# A minibinder against a plasmid stabilization protein

The starting design is an 81-residue minibinder that lays a β-sheet across the helices of its target, a plasmid stabilization protein from Flavobacteriales. All structures and outcomes here are computed predictions, with no confirmation by experiment.

Target sequence: MKVIYSKNALITLHEIIEFLEYRWTEKEIQNLNNDLEKLIESLRDKIISYPKIDSKANLRFAFIGKKQIKVFFETHNDSVEILLFWANKKDPKHLKFLLNLK

Starting design: MTATVEVRGEPIEIEIDKKDLKKAKVKAGGSDEEIPAFIIVQPSEDPNSPTLILLFKLNGKRVIVKVEIDDDKATATIIHQ

The two are predicted to dock like this:
């Protein structure tokens, strides 16, 4: 199982890390990184089923970072693509635009 | 091992520990001073060919670098600067 990060995913993650560097300790940032690593392992193993989003058949999400950050991803036969990292307080209309949802 | 990339005219050195990829270090301009980075390890089907993605800041601006590892060779490319 291959896991791929889109450019939008990397940019949005970087924005979140930049925001957190003044609000979270280094330990909390490391715990976020560990959460991401565990999520990637879970996605590669296909043991855990994650909630679907809307009518887009393969679009799902998970939480990391004390449930403050949603990770949106799309599943395929041999790969998972990480599409976006999103802080829960952000505008849901902008989120739908970034995920190409109607 | 070490990969080098030029970001906005500044040489950036990435030191990689093959035994613990999460301990990679980012250094600028021939300095021993480490730049804090968020490191994503992207495993592949070939365990000798992982990819690192490094998120850091240089002079207050975001940089994203990908490092592709093939045995003892590391190649760094800029995703965003």
């Amino acid at each position: 199982m291959k896991v791929i990060y889109s450019k939008n995913a990397l940019i949005t993650l970087h924005e979140i890390i930049e925001f957190l560097e003044y609000r979270w300790t280094e330990k909390e940032i490391q715990n976020l990184n560990n959460d991401l690593e565990k999520l990637i392992e879970s996605l590669r193993d296909k043991i855990i089923s994650y909630p679907k989003i809307d009518s887009k058949a393969n679009l799902r999400f998970a939480f990391i970072g004390k449930k403050q950050i949603k990770v949106f991803f799309e599943t395929h036969n041999d790969s998972v693509e990480i599409l976006l990292f999103w802080a829960n307080k952000k505008d849901p209309k902008h989120l739908k635009f970034l995920l190409n949802l109607k | 091992m070490t990969a080098t990339v030029e970001v906005r005219g500044e040489p950036i050195e990435i030191e990689i520990d093959k035994k613990d990829l999460k301990k990679a270090k980012v250094k600028a301009g021939g300095s021993d001073e480490e730049i804090p980075a968020f490191i994503i390890v992207q495993p592949s089907e070939d365990p000798n060919s992982p990819t690192l993605i490094l998120l850091f800041k240089l002079n207050g601006k975001r940089v994203i670098v990908k490092v592709e590892i093939d045995d003892d060779k590391a190649t760094a490319t800029i995703i965003h600067q």

The middle of the interface is largely hydrophobic. On binder strand 4, F38 rests against target L13, I17, I29 and N33, and binder I40 meets target Y5 and L36. From strands 5 to 7, binder I53, L55, I64 and I79 together cover target Y5, L10, I11, L13 and H14. Salt bridges flank this patch, joining binder K22 to target E37, binder K57 to target E21, and binder R62 to target E15 and E18.

Each trial mutates the running best, which is initially the starting design.

## The sheet against the target's helices

Trial 1 evaluates L55Y, and the result is predicted to be a far looser binder than the running best. The leucine on strand 5 lies against target L13 and H14, whereas the tyrosine variant cannot be placed reliably on the target. The larger, more polar ring may fit this site poorly. L55 stays.

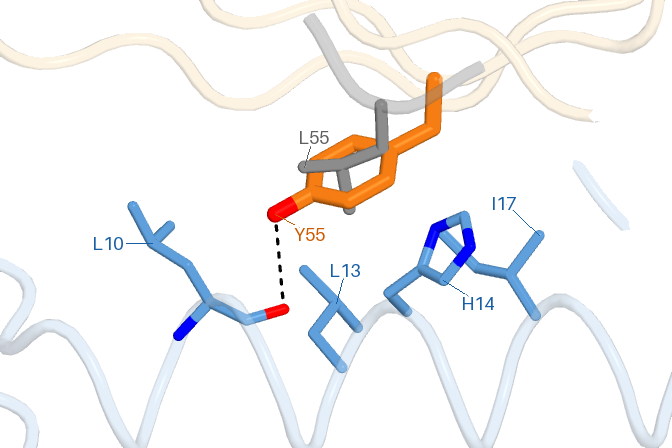
L55Y beside target L10, L13, H14 and I17, with the old side chain in gray, the new one in orange and target residues in blue. Throughout, dashed lines are the polar contacts of just the one model drawn; the description keeps to bonds found in a majority of the models.

As for K57M+R62Y in trial 2, the binder ends up binding far worse in the prediction. Binder K57 and R62, on strands 5 and 6, pair with the acidic stretch of target E15, E18 and E21. Both replacements are neutral, and no dependable binding mode emerges. Lost charge pairing is a likely cause, although neither mutation is tested alone. The pair is dropped.

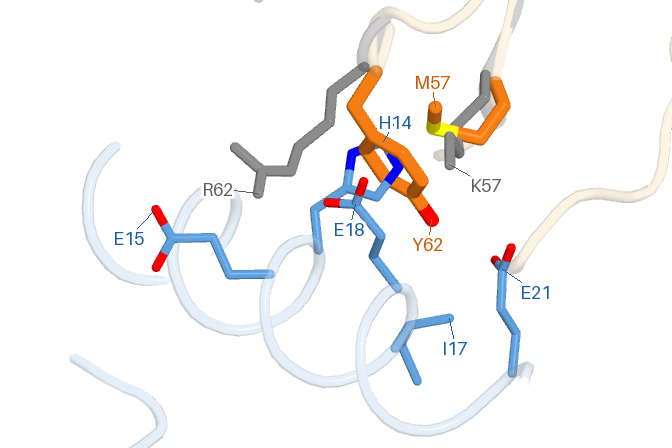
K57M+R62Y laid onto the earlier design's pose, near target H14, E15, E18 and E21.

In trial 3, F38Y+V63I yields a binder expected to grip the target far less firmly. Y38 hydrogen-bonds to target N33 but gives up the phenylalanine's packing against L13 and I29, and the backbone of binder I39 loses its own bond to N33. Position 63 on strand 6 only grazes target H14 either way. The added hydroxyl may disturb the seating of strand 4. Neither mutation is kept.

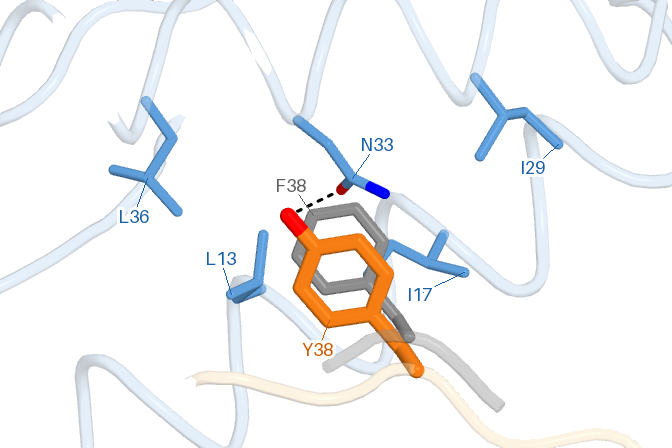
F38Y among target L13, I17, I29, N33 and L36.

## The end of strand 4 and the loops

The predicted affinity of the Q42F variant increases in trial 4. The glutamine on strand 4 touches target Y5 and hydrogen-bonds to the backbone of V3. Phenylalanine exchanges that bond for packing against target V3, Y5 and I40, a largely nonpolar patch that probably suits a ring better than an amide. Elsewhere, binder K22 gains a bond to target N33 and binder I79 engages target K7, while binder F38 and I40 shed some packing. The Q42F design becomes the running best.

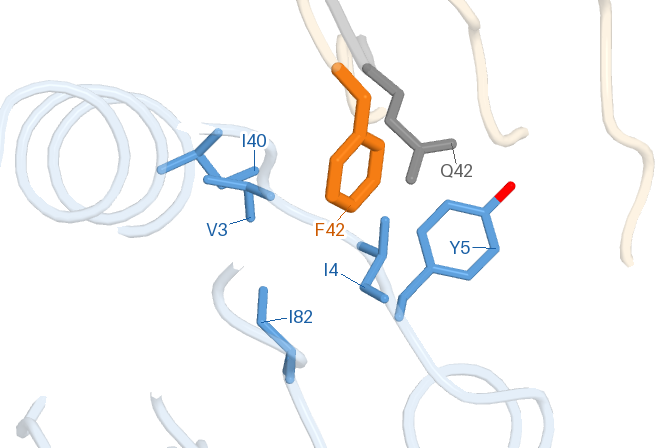
Q42F with target V3, Y5, I40 and I82.

In trial 5, the K22R+P43E change sharply decreases the binder's computed affinity. Both positions lie in loops. R22 retains the lysine's links to target N34 and E37 but not to N33. E43 replaces the proline's packing against target R44 with a backbone hydrogen bond, and binder F42 loses touch with target I40. Proline's rigidity may help position F42, but the two mutations cannot be separated here, and both are discarded.

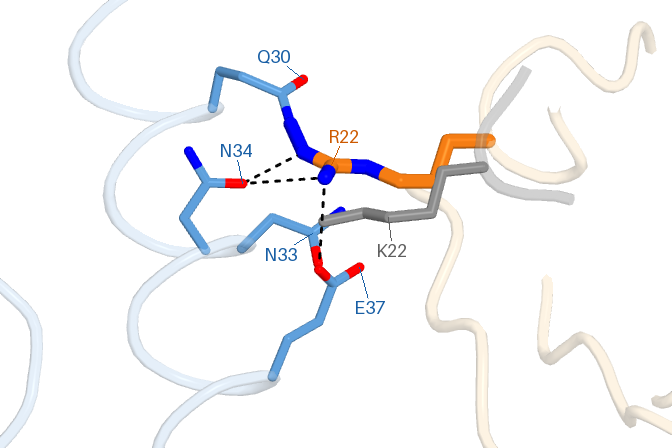
K22R near target Q30, N33, N34 and E37.

Against the running best, the F42M variant of trial 6 loses on predicted affinity. Methionine keeps the contact with target Y5 but misses target V3 and I40, and the adjoining binder loop lets go of target R44. Hydrophobicity alone seems insufficient, perhaps because a flexible chain covers the patch less well than a flat ring. F42 remains.

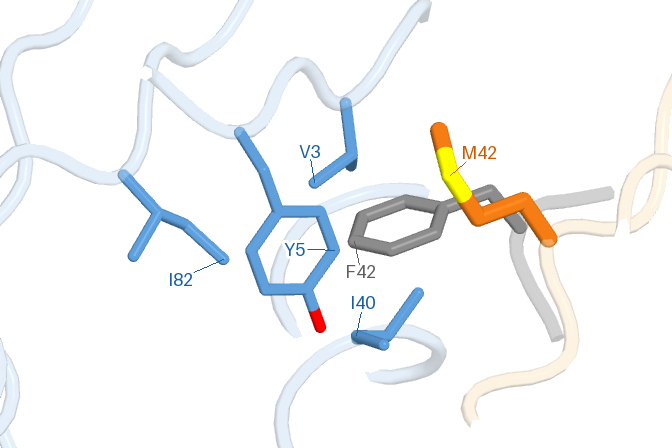
F42M with target V3, Y5, I40 and I82.

Trial 7 tests F42W+F56S, which is modelled as a looser binder than the running best. Tryptophan keeps the phenylalanine's partners, adds target I4 and I82, and hydrogen-bonds to the backbone of V3. On strand 5, S56 preserves the backbone bond to target H14. The richer contacts at position 42 do not explain the decline. It could stem from removing the F56 ring or from contacts lost at target R44 and K7, so tryptophan's own effect is unresolved. The pair is set aside.

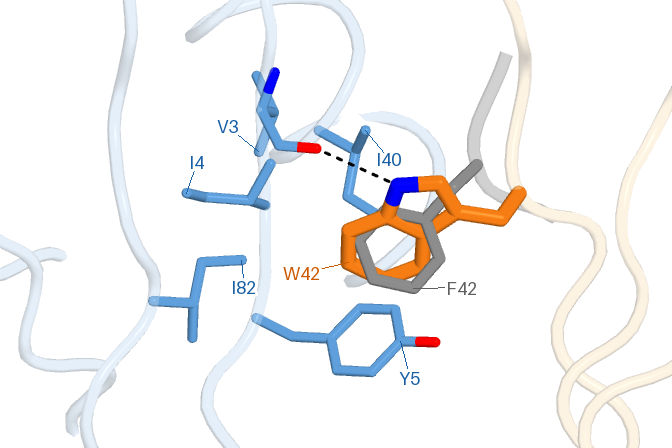
F42W with target V3, I4, Y5, I40 and I82.

## Across the face of the sheet

With F38K+I40A in trial 8, the binder is predicted to end up binding far worse. In the running best, these strand 4 residues together cover target I17, I29, N33 and L36. The variant has no trustworthy placement, plausibly because it puts a charge into a hydrophobic patch while shrinking a neighbouring side chain. Neither mutation is carried forward.

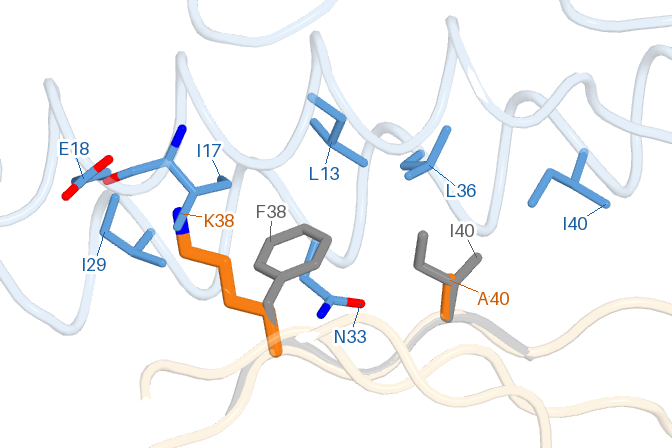
F38K+I40A laid onto the earlier design's pose, near target L13, I17, I29, N33 and L36.

In trial 9, E45P+F56Y gives a binder whose computed grip is far less firm. Loop residue E45 only brushes target R44, and proline makes no lasting contact. Y56 keeps the backbone bond to target H14, while binder I79 loses its packing against target K7. These small differences do not account for so large a drop. The running best is unchanged.

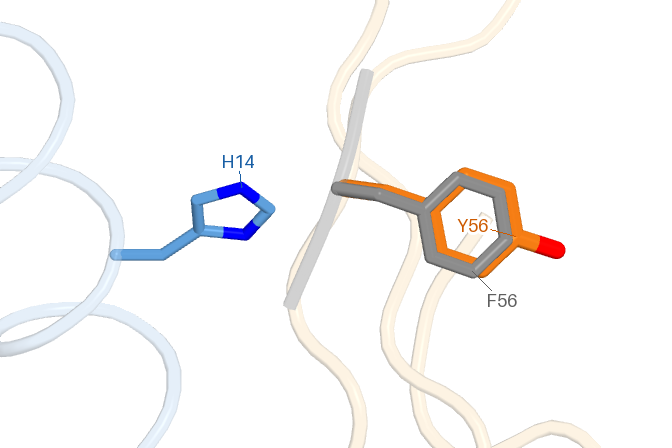
F56Y beside target H14.

The modelled affinity of the I39V+I64T variant falls steeply in trial 10. V39 on strand 4 maintains the backbone bond to target N33. On strand 6, I64 spans target L10, I11 and H14, but threonine reaches only L10, and binder I79 also detaches from target K7. A smaller, polar residue at position 64 probably covers the helix less well, though I39V may contribute. Both isoleucines stay.

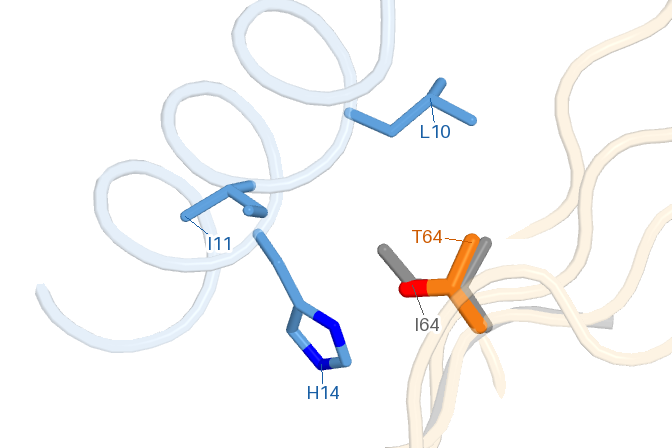
I64T with target L10, I11 and H14.

In trial 11, the L55A+I79G change greatly decreases the binder's predicted affinity. It removes most of the side chain that meets target L13 and H14, and all of the strand 7 side chain that meets target K7. The resulting complex is too uncertain to assign contacts, but lost hydrophobic packing is a reasonable explanation. The pair is dropped.

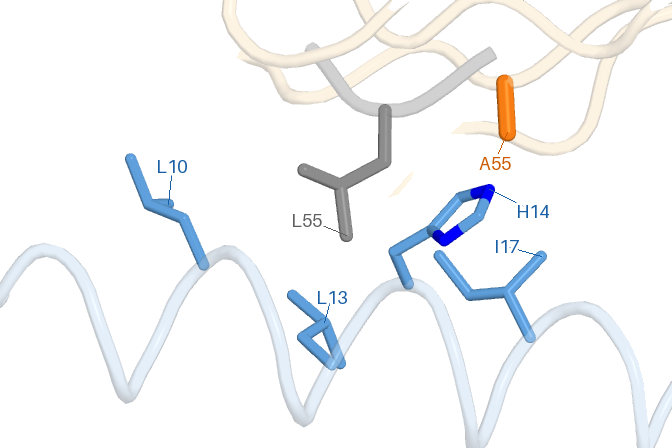
L55A with target L10, L13, H14 and I17.

Against the running best, F38Y+L55Y in trial 12 loses heavily on computed affinity. The binder shifts on the target. Y38 leaves target N33 and L36 for R23 and W24, bonding to the W24 backbone. Y55 leaves target L13, lies against L10, H14 and I17, and bonds to the L10 backbone. Binder K22 meanwhile loses its salt bridge to target E37. The new hydrogen bonds apparently do not repay the disruption, and neither tyrosine is kept.

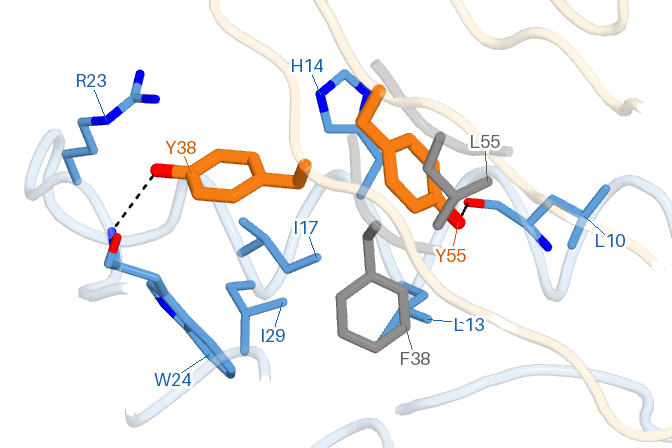
F38Y+L55Y with target L10, H14, I17, R23, W24 and I29.

## Strand 6 and the surrounding contacts

Trial 13 examines I64K, and the variant is expected to be a far looser binder than the running best. The isoleucine sits against target L10, I11 and H14, while the lysine variant finds no convincing position. Burying a charge against leucine and isoleucine is probably costly. I64 is retained.

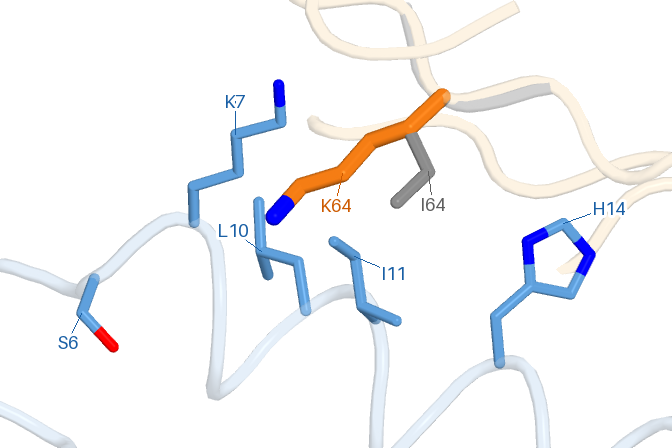
I64K laid onto the earlier design's pose, near target K7, L10, I11 and H14.

As for L55V in trial 14, predicted binding ends up far worse. The leucine's contacts with target L13 and H14 give way to a poorly defined complex. Valine is still hydrophobic, but it is shorter and branches closer to the backbone. Together with the tyrosine and alanine variants, this suggests that the site depends on leucine's particular reach and shape, and L55 stays.

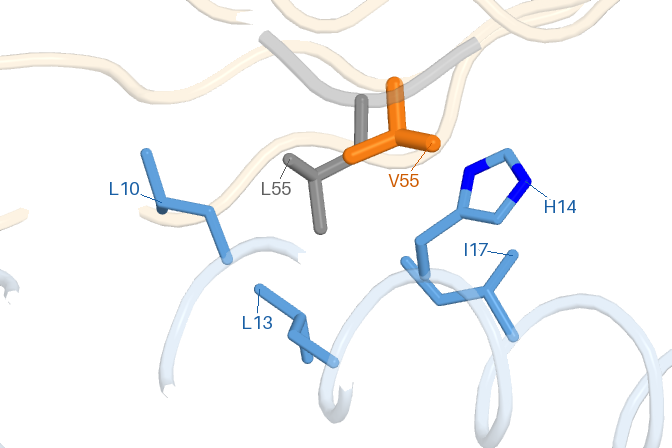
L55V with target L10, L13, H14 and I17.

In trial 15, K22R+H80G produces a binder modelled to hold the target far less firmly. Binder K22 links to target N33, N34 and E37, and H80 on strand 7 leans on target I11. The variant's placement is unreliable. Arginine may fit the polar site less well, or glycine may remove useful packing and loosen the strand. Neither mutation is isolated, and neither is kept.

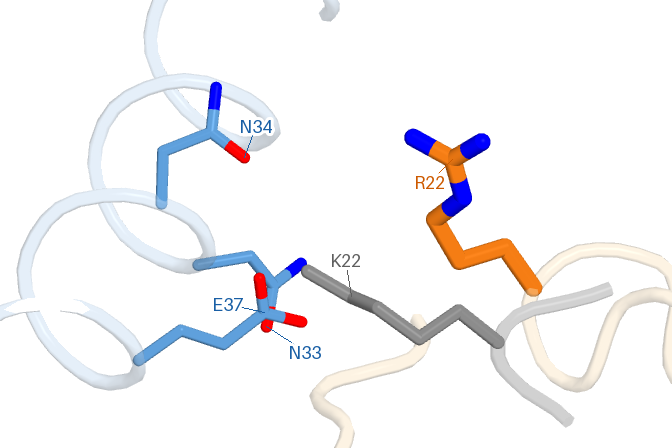
K22R beside target N33, N34 and E37.

The I64Y variant's predicted affinity drops sharply in trial 16. No credible arrangement replaces the isoleucine's packing against target L10, I11 and H14. Tyrosine offers ample surface, so this result, alongside those for threonine and lysine, points to a preference for a compact, fully nonpolar side chain. The running best stands.

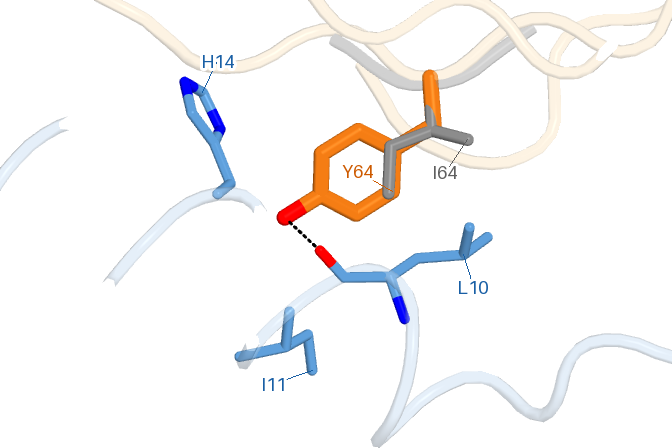
I64Y with target L10, I11 and H14.

In trial 17, the D46L+K66E change increases the binder's predicted affinity. On strand 6, K66 scarcely reaches target Y5, whereas glutamate forms a hydrogen bond with it. Loop position 46 has no persistent target contact as either aspartate or leucine. A carboxylate is a good acceptor for a tyrosine hydroxyl, so the new bond is a plausible cause, although an indirect effect of D46L cannot be excluded. Both mutations join the running best.

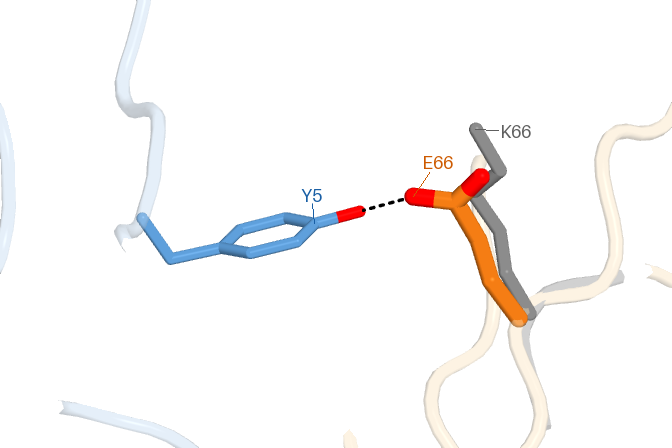
K66E beside target Y5.

## The whole interface

The best design overall is Q42F+D46L+K66E. It is predicted to bind far better than the starting design, and its interface is modelled with confidence.

Final design: MTATVEVRGEPIEIEIDKKDLKKAKVKAGGSDEEIPAFIIVFPSELPNSPTLILLFKLNGKRVIVEVEIDDDKATATIIHQ

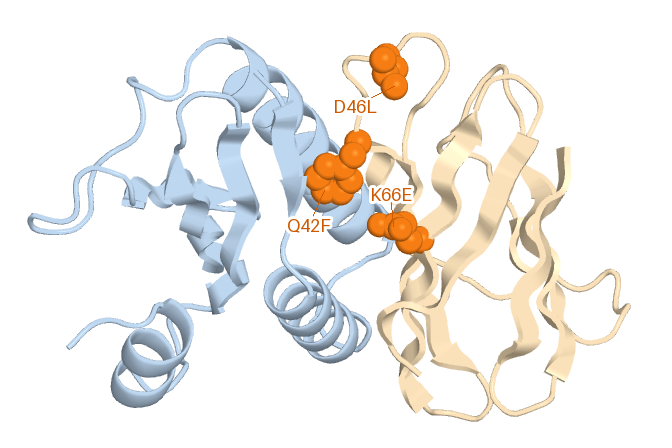
The final complex, with the target in pale blue, the binder in pale orange and side chains that differ from the start as orange spheres.

The predictions favor a closely fitted hydrophobic centre. Binder L55 meets target L13 and H14, binder I64 covers target L10, I11 and H14, and binder F38 lies against target I17, I29 and N33, with support from binder I40, I53, I79 and H80. At position 42, phenylalanine is preferred to glutamine or methionine for the patch formed by target V3, Y5, I40 and I82.

Around this centre, the favored design has complementary polar residues: K57 and R62 for target E15, E18 and E21, K22 for target N33 and E37, and E66 for target Y5. It also keeps P43 against target R44. The evidence for these positions and for F38 comes from paired mutations and is therefore less direct.

The predictions argue against resizing L55, putting charges or hydroxyls at binder positions 38, 55 or 64, trimming the hydrophobic side chains, and neutralizing the basic residues that face the target's glutamates. Extra contacts or hydrogen bonds do not by themselves assure better predicted binding, particularly when they displace the existing fit.